# Reshaping an antibody against a phage protein

The surface this antibody Fv covers on its target, a phage protein, includes an acidic, cysteine-rich loop, the strands beside it, a second loop rich in glycine, and the C-terminal tail. All structures and binding effects described here are predicted by computation, and none has been measured.

Target: MALTKINVEIFVEMYDCECCGAYDTVSVTDDKGNDWYYDGHFGGTNCPFPIKTYSIRETKKNARKWYRENGFDAKISVSDKRM

Starting antibody: VH: EVKLVESGGGLVQPGGSRKLSCAASGFTVGNYPMAWVRQAPGKGPEWVAFIPPNSDEKYYADTVTGRFTISRENAKNTLYLEMSSLRSEDTAMYYCARLSTPTRRRKRSSYWGQGTSVTVSS VL: DVVMTQTPLSLPVSLGDQASISCRSSQSLLYKYGYILLHWYLQKPGQSPKLLIYKLSKRISGVPDRFSGSGSGTDFTLKISRVEAEDLGVYFCSQSLKMMATFGGGTKLEIK

The two are predicted to dock like this:
Amino acid sequence: MALTKINVEIFVEMYDCECCGAYDTVSVTDDKGNDWYYDGHFGGTNCPFPIKTYSIRETKKNARKWYRENGFDAKISVSDKRM
Amino acid sequence: EVKLVESGGGLVQPGGSRKLSCAASGFTVGNYPMAWVRQAPGKGPEWVAFIPPNSDEKYYADTVTGRFTISRENAKNTLYLEMSSLRSEDTAMYYCARLSTPTRRRKRSSYWGQGTSVTVSS
Amino acid sequence: DVVMTQTPLSLPVSLGDQASISCRSSQSLLYKYGYILLHWYLQKPGQSPKLLIYKLSKRISGVPDRFSGSGSGTDFTLKISRVEAEDLGVYFCSQSLKMMATFGGGTKLEIK
Repeated sequence: MALTKINVEIFVEMYDCECCGAYDTVSVTDDKGNDWYYDGHFGGTNCPFPIKTYSIRETKKNARKWYRENGFDAKISVSDKRM
Repeated sequence: EVKLVESGGGLVQPGGSRKLSCAASGFTVGNYPMAWVRQAPGKGPEWVAFIPPNSDEKYYADTVTGRFTISRENAKNTLYLEMSSLRSEDTAMYYCARLSTPTRRRKRSSYWGQGTSVTVSS
Repeated sequence: DVVMTQTPLSLPVSLGDQASISCRSSQSLLYKYGYILLHWYLQKPGQSPKLLIYKLSKRISGVPDRFSGSGSGTDFTLKISRVEAEDLGVYFCSQSLKMMATFGGGTKLEIK
């Protein structure tokens, strides 16, 4: 089955919750309008693939696997905005 | 347009109970971090309860732990604060808040409602 | 808890004046990566507090650049270069380094 091209953006950043402290988070967006996040402090996520905050390489691998399984050839860019 | 409308406040005697509601529109409450914040007359705000997005974990200030319960009902798009064993120091304006989420935009976008007043007095 | 102390409690001004509001924290608000987790809110009469500046100096969308935040460690300042009528109200500093976040007692910006 031919895979559809898709652009995927992964952002790693410090999230500063107004009431609950600061921690690292990951957000994922793509050309289909998906907008997911991983909350590294409270453990919440709506992202359908595993995110490893300590391994960008592994996170990209998990993303490519999930997108491939869903019919997409993902072009993944990563921005680490913690600094 | 994001809107948060609190209700359920009023006068209550010490030791009494109240349940506050926050009707939300323009977003799905389950997808955002939500909180209750109160402000006593002439004082700064105090965060009292927090519920993360996509989770039923609940967090409370020490001043209200064991007496207050935050919850949400996604079918009604409504956030709640159940208050029991009320004390005079719980007298405040109570605001519902939608907190910022991380996004690729990296903009802060918190919203507070107009508030509902709770007065605890004999 | 992190205690936030604001001065002055009341700041009378004339329109067009520069205003300077101080906030002090009981411990450093420096987080890893160099962020300072100090925020400013404005509460206009009859309204809820609204976030104005976050992470020391970052303005919320729509906040004019006459507002500037600065400081280090435990000492912080909000400056308003030319006060306008819509700037009047009560200003609160807040920290988000430690859960639950805490606010200062407020500074009322009012006309002389």

Residues are numbered sequentially along each chain, without a standard antibody scheme. Every replacement is in the antibody, and each mutant is compared with the parent, the best design up to that point.

## Mutant 1

Heavy-chain P52 rests on target F42, heavy-chain R106 has no steady contact, and light-chain L97 grazes target G21. What follows from heavy-chain P52L and R106Y with light-chain L97Y?

Result: The combination is predicted to be neutral, so the parent stays. L52 still meets target F42, while the new tyrosines only skim the surface, probably adding little.

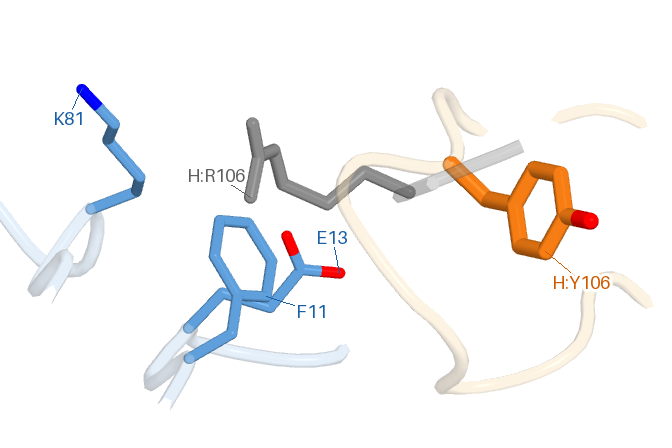
Heavy-chain R106Y with target F11, E13 and K81; in the close-ups, old side chains are gray, new ones orange and target residues blue. In every panel, a dashed line is a polar contact in that particular model; the text counts only contacts that most of the models share.

## Mutant 2

Heavy-chain N54 hydrogen-bonds to target Y37, and heavy-chain L99 lies against target E18 and C19. Light-chain Y33 contacts target M14, R82 and M83 and hydrogen-bonds to D24; light-chain L97 brushes target G21. How do heavy-chain N54H and L99I fare with light-chain Y33E and L97D?

Result: The mutant is inferior by the score and is dropped. It has no reliably modelled binding position, so there are no contacts to interpret. Adding carboxylates against an acidic surface is one possible cause.

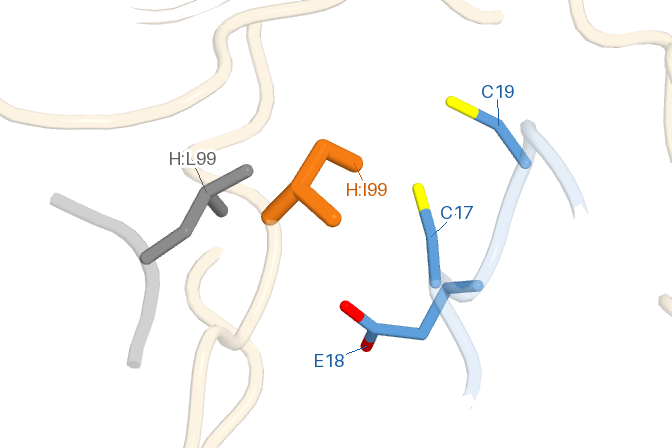
Heavy-chain L99I with target C17, E18 and C19.

## Mutant 3

Light-chain Y33 spans target M14, D24, R82 and M83, donating a hydrogen bond to D24. What does Y33H do alone?

Result: It is predicted to be tolerated, and the parent is unchanged. Histidine keeps only target M83, while heavy-chain T103 and R105 pick up target Y37 and D35, respectively. Either these compensate or the tyrosine contributes less than its reach suggests.

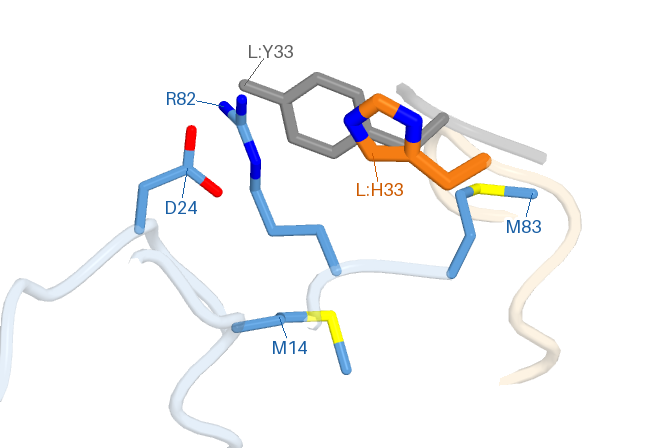
Light-chain Y33H with target M14, D24, R82 and M83.

## Mutant 4

Heavy-chain S110 touches target E18, light-chain L37 touches target D16, and light-chain Y33 reaches target M14, D24 and the tail. What happens with heavy-chain S110D plus light-chain Y33S and L37A?

Result: The modelled interaction gets weaker, and the parent stays. The antibody sits differently, with D110 against target Y15 and C17, S33 scarcely reaching target M83, and A37 out of steady contact. Aspartate may be unwelcome near target E18, though the two shortened side chains could also be responsible.

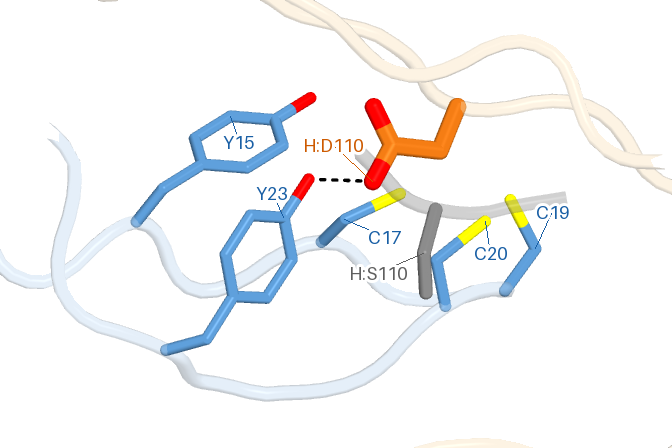
Heavy-chain S110D, with the old binder overlaid on the new pose, and target Y15, C17, C19, C20 and Y23.

## Mutant 5

Heavy-chain N54, in CDR-H2, hydrogen-bonds to target Y37. How does N54F, which cannot form that side-chain bond, compare?

Result: It is predicted to be strongly advantageous and becomes the parent. Phenylalanine lies across target Y37, G44, T45 and N46. Covering this patch with a broad ring appears to be worth much more than an exposed hydrogen bond, for which water can compete.

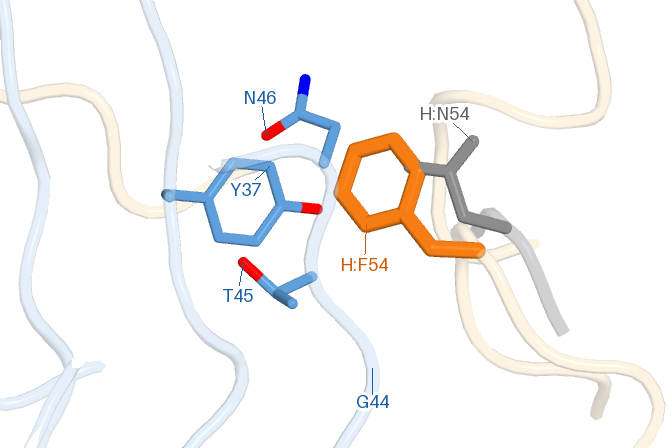
Heavy-chain N54F with target Y37, G44, T45 and N46.

## Mutant 6

Heavy-chain L99 meets target E18 and C19. Light-chain Y31 rests on target M14 and A22, and light-chain Y33 contacts target M14, D24 and the tail. What comes of heavy-chain L99Y with light-chain Y31L and Y33W?

Result: The set is predicted to be deleterious and is discarded. Y99 adds target C17, but heavy-chain S100 loses its backbone hydrogen bond to target E18. L31 and W33 both leave target M14, and W33 also leaves D24. Crowding at the cysteine loop and thinner CDR-L1 coverage may both contribute.

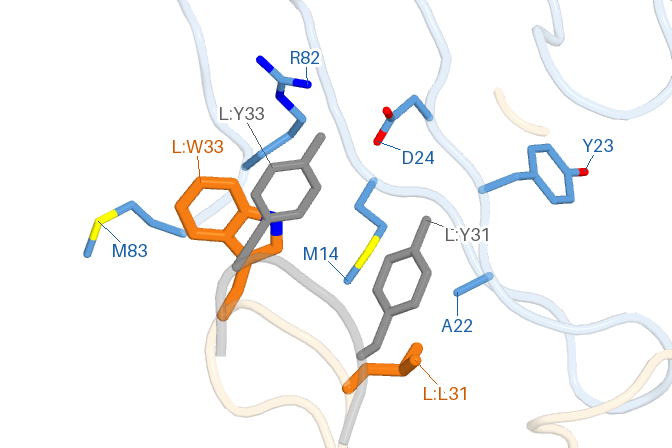
Light-chain Y33W and Y31L with target M14, A22, Y23, D24, R82 and M83.

## Mutant 7

Heavy-chain F50 lies against target C17, C19, C20 and F42. What is the effect of removing its side chain with F50G?

Result: Predicted binding is about the same, and the parent keeps F50. Glycine makes no steady contact, but heavy-chain Y59 now meets target C19 and C20, perhaps covering for the missing ring.

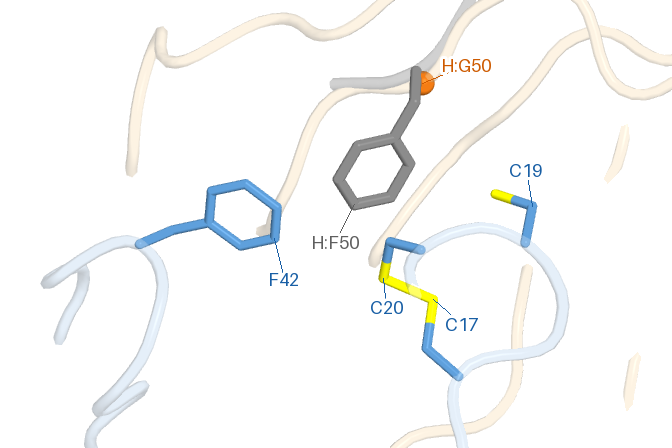
Heavy-chain F50G with target C17, C19, C20 and F42.

## Mutant 8

Heavy-chain P53 touches target Y37, heavy-chain T103 grazes target E13 and D35, and heavy-chain R104 pairs with target E9 and leans on F11. Light-chain M99 contacts target C20 and F42. How do heavy-chain P53A, T103R and R104I perform with light-chain M99F?

Result: The mutant is superior by the score, and all four replacements carry forward. R103 forms a salt bridge with target D35, F99 sets a ring against target C20 and F42, and heavy-chain F54 gains a backbone hydrogen bond with target T45. A53 makes only light contact, and I104 nothing steady. The new charge pair, the ring or a more flexible CDR-H2 could explain the gain; none is tested alone.

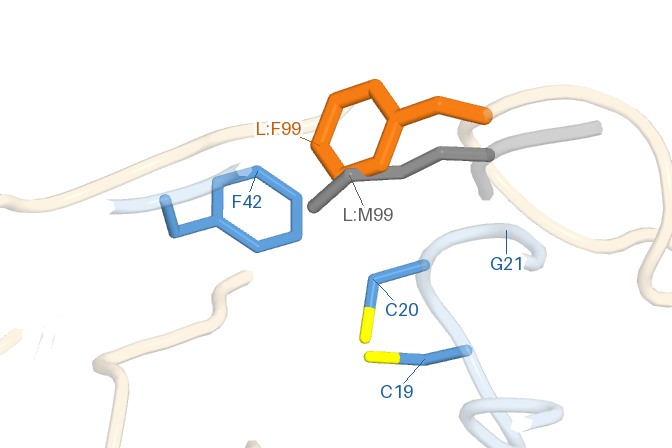
Light-chain M99F with target C19, C20, G21 and F42.

## Mutant 9

Heavy-chain F54 covers target Y37, T45 and N46, heavy-chain L99 meets target E18 and C19, and heavy-chain S100 hydrogen-bonds to target Y15 and E18. Light-chain F99 touches target C20 and F42. What do heavy-chain F54S, L99M and S100T do with light-chain F99P?

Result: The modelled interaction gets much weaker, so the parent stands. M99 and T100 preserve their predecessors' contacts. S54 hydrogen-bonds to target Y37 and D39 but gives up T45 and N46, and P99 loses target F42. The new polar bonds seem a poor exchange for the aromatic packing.

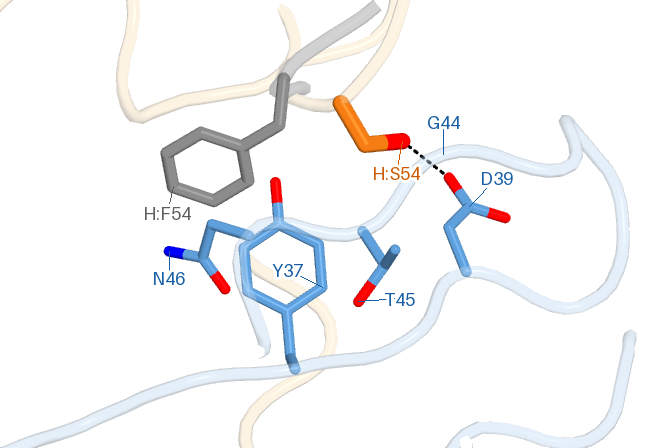
Heavy-chain F54S with target Y37, D39, G44, T45 and N46.

## Mutant 10

Heavy-chain P52 and Y59 both touch target F42. Light-chain Y35 contacts target M14 and R82, hydrogen-bonding to the latter's backbone. How do heavy-chain P52T and Y59F fare with light-chain Y35W?

Result: They are predicted to be damaging and are not kept. Each new residue retains the old contacts, so these do not explain the decline. Elsewhere, some contacts appear and others vanish, including the backbone bond between heavy-chain F54 and target T45.

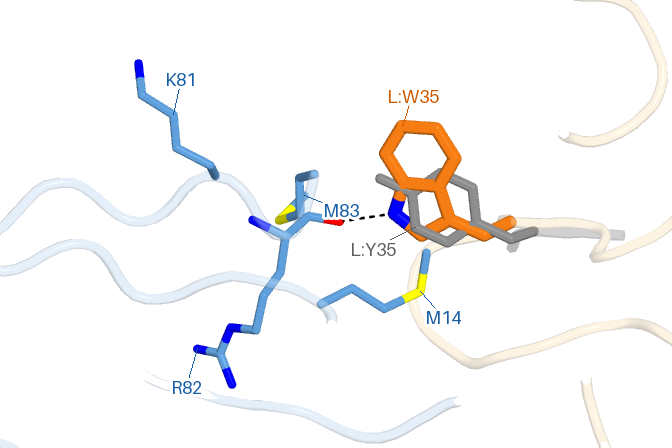
Light-chain Y35W with target M14, K81, R82 and M83.

## Mutant 11

Light-chain L97 just reaches target G21 and A22. What does the shorter side chain of L97V change?

Result: The replacement is predicted to be neutral and is not adopted here. Valine skims the same residues, and light-chain S96 gains a backbone hydrogen bond with target A22. This position appears too peripheral for size to matter much.

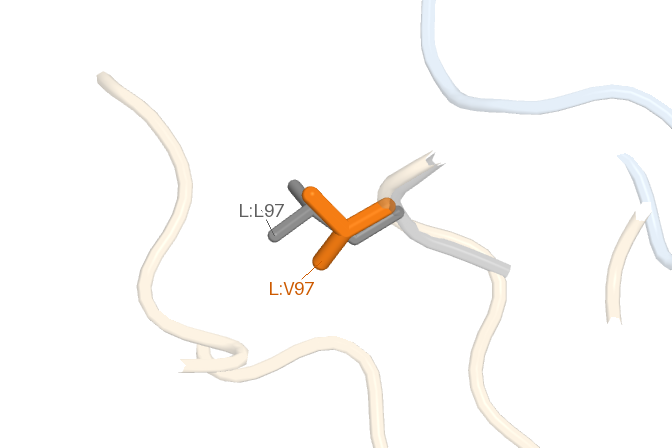
Light-chain L97V, with no target residue near enough to be drawn.

## Mutant 12

Light-chain A101 sits against target C19, and their backbones share a hydrogen bond. What happens when A101R brings a positive charge to this acidic loop?

Result: It is predicted to be severely deleterious, and alanine stays. Arginine keeps the C19 bond, forms a salt bridge with target D16 and bonds to the backbone of target C17 and E18. However, heavy-chain F50, F54 and R108 lose contacts. The cost of fitting and burying a long, charged side chain probably outweighs its new bonds.

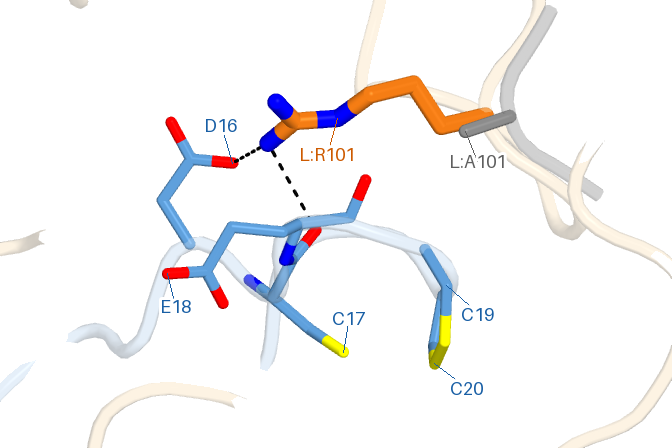
Light-chain A101R with target D16, C17, E18, C19 and C20.

## Mutant 13

In the heavy chain, F54 covers target Y37, T45 and N46, L99 rests on target E18 and C19, and R103 pairs with target D35. What follows from F54L, L99Q and R103H?

Result: This mutant is inferior by the score and is set aside. L54 covers a similar patch but lacks the backbone bond to target T45. Q99 hydrogen-bonds to target E18 and C19, and H103 touches target T29 and D35 without a salt bridge. Leucine may fit less well than a flat ring, or glutamine may be costly to bury.

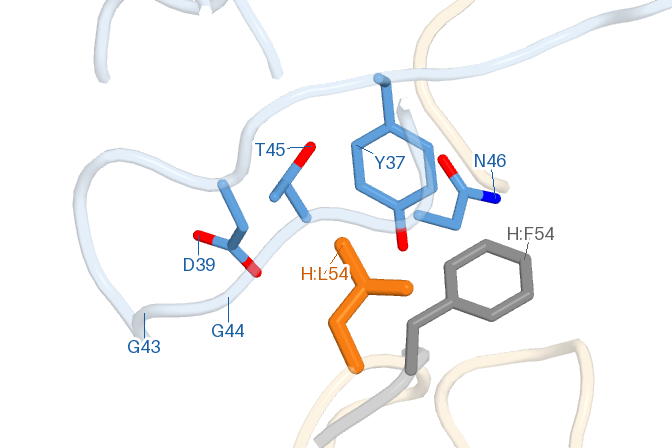
Heavy-chain F54L with target Y37, D39, G43, G44, T45 and N46.

## Mutant 14

Heavy-chain F50 contacts target C17, C19, C20 and F42. How does F50R compare with the parent?

Result: Modelled binding weakens, and F50 is retained. Arginine keeps those contacts and adds a salt bridge with target D39, but light-chain F99 loses target F42. Since glycine is tolerated here, the likely problem is a charge intruding on a nonpolar cluster, more than the absence of the ring.

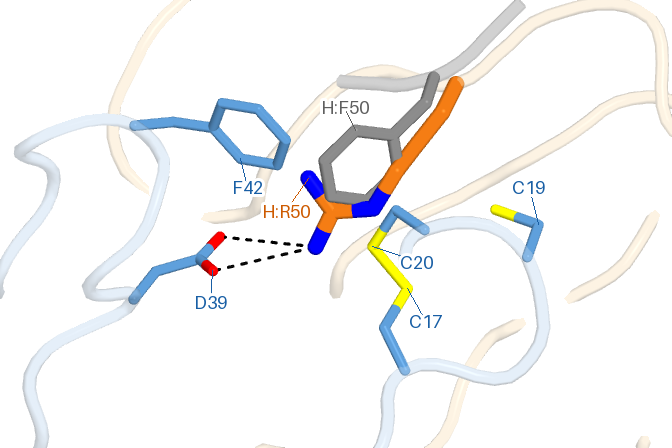
Heavy-chain F50R with target C17, C19, C20, D39 and F42.

## Mutant 15

Heavy-chain R103 forms a salt bridge with target D35. Light-chain L37 lies against target D16, and light-chain L97 brushes target G21 and A22. What comes of heavy-chain R103Q with light-chain L37Q and L97V?

Result: The combination is predicted to be beneficial and becomes the parent. Q37 hydrogen-bonds to target D16 and touches A22, Q103 only grazes target E13, and V97 remains peripheral. Heavy-chain Y59 and I104 gain hydrogen bonds to target F42 and E13, respectively. An amide plausibly suits an aspartate better than leucine does, though Q37 is not tested alone.

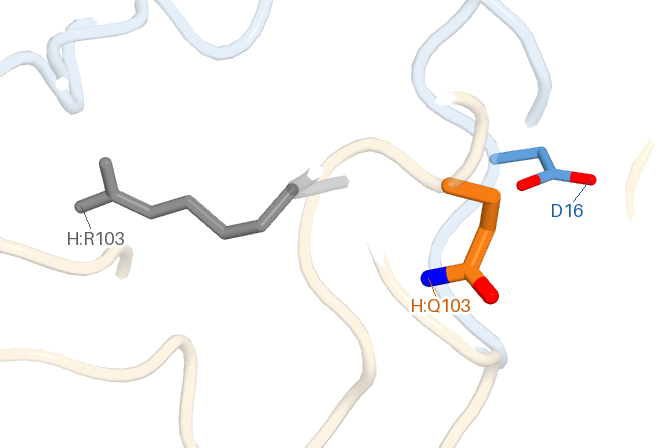
Heavy-chain R103Q, with the old binder overlaid on the new pose, and target D16.

## Mutant 16

In the heavy chain, A53 skims target Y37, G44 and T45, F54 covers target Y37, T45 and N46, and S100 hydrogen-bonds to target E18. How do A53P, F54S and S100T fare?

Result: They are predicted to be highly damaging, leaving the parent in place. P53 engages target Y37 and T100 keeps the bonds to target E18, but S54 hardly reaches the target. Losing the ring is the likeliest cause, although mutant 9 also pairs F54S with S100T, so their effects are not separated.

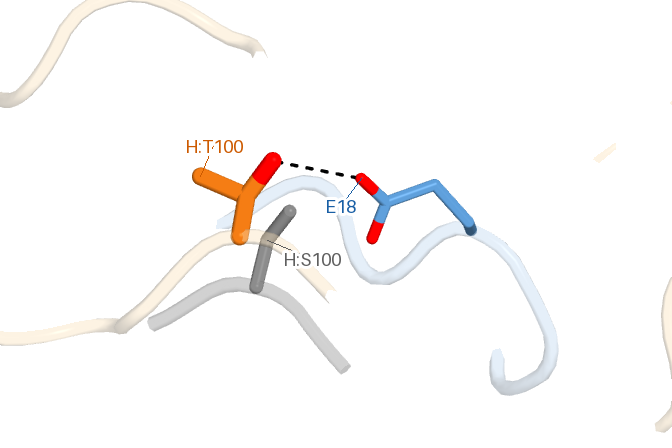
Heavy-chain S100T with target E18.

## Mutant 17

Heavy-chain L99 contacts target C17, E18 and C19. In the light chain, K32 pairs with target D24, Q37 hydrogen-bonds to target D16, and S96 shares a backbone bond with target A22. What do heavy-chain L99M and light-chain K32E, Q37Y and S96H do together?

Result: The modelled interaction gets weaker, and none is kept. E32 puts like charge beside target D24, Y37 of the light chain loses the bond to target D16, and M99 leaves target C17. H96 reaches target C17 and E18, while heavy-chain S100 loses its bonds to E18. Repulsion and crowding are both plausible causes.

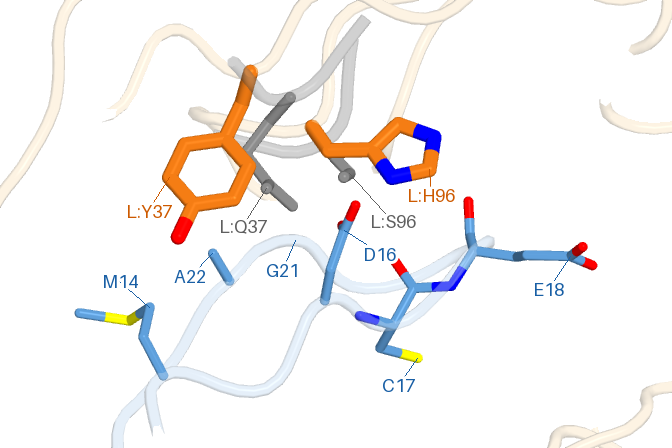
Light-chain S96H and Q37Y with target M14, D16, C17, E18, G21 and A22.

## Mutant 18

Heavy-chain F54 covers target Y37, T45 and N46. Light-chain Q37 bonds to target D16, and light-chain F99 meets target C20 and F42. What is the effect of heavy-chain F54G with light-chain Q37L and F99P?

Result: The mutant is far inferior by the score and is dropped. G54 only brushes target T45, L37 touches target D16 without a hydrogen bond, and P99 loses target F42. The decline fits the pattern of other mutants with a small residue at heavy-chain 54, but all three replacements may contribute.

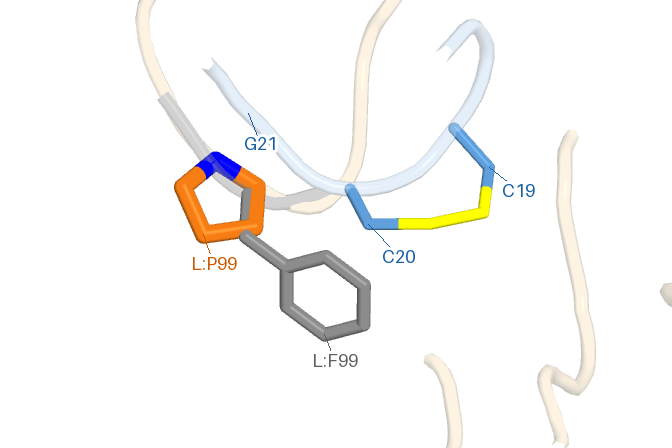
Light-chain F99P, with the old binder overlaid on the new pose, and target C19, C20 and G21.

## The best design

Mutant 15 is the best overall, with a confidently modelled interface and much stronger predicted binding than the start. It carries heavy-chain P53A, N54F, T103Q and R104I, and light-chain L37Q, L97V and M99F.

Final antibody: VH: EVKLVESGGGLVQPGGSRKLSCAASGFTVGNYPMAWVRQAPGKGPEWVAFIPAFSDEKYYADTVTGRFTISRENAKNTLYLEMSSLRSEDTAMYYCARLSTPQIRRKRSSYWGQGTSVTVSS VL: DVVMTQTPLSLPVSLGDQASISCRSSQSLLYKYGYIQLHWYLQKPGQSPKLLIYKLSKRISGVPDRFSGSGSGTDFTLKISRVEAEDLGVYFCSQSVKFMATFGGGTKLEIK

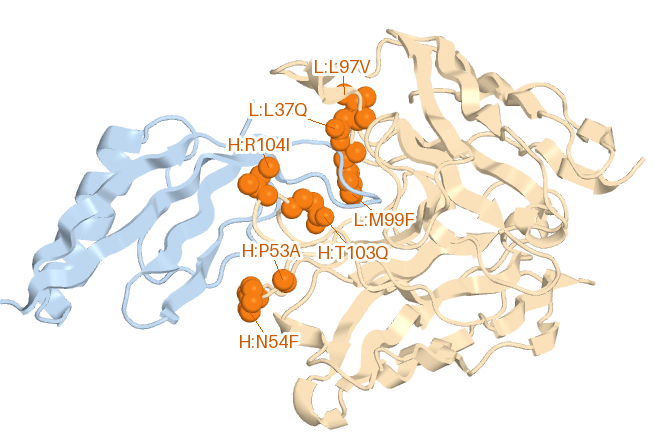
The final complex, with the target pale blue, the antibody pale orange and side chains that differ from the start as orange spheres.

## What this target wants

The predictions most clearly favor phenylalanine at heavy-chain 54, covering target Y37, T45 and N46. Around target C17, C19, C20 and F42, they favor uncharged packing from heavy-chain F50, Y59 and L99 and light-chain F99, although F50 can be spared. Light-chain 101 appears to need a small side chain so that its backbone can pair comfortably with target C19.

The acidic residues have polar or positive partners in the favored model. Light-chain Q37 and K55 meet target D16, heavy-chain S100 meets target E18, and heavy-chain R108 bridges both. Light-chain K32, Y31 and Y33 engage target D24, while heavy-chain R105 and R106 pair with target D35. Light-chain 97 accepts several uncharged side chains, and light-chain 33 accepts histidine.

The predictions disfavor arginine at heavy-chain 50 or light-chain 101, even though each makes a salt bridge. From combined replacements, and so less certainly, they also disfavor small residues at heavy-chain 54, proline at light-chain 99, and new carboxylates facing this acidic surface.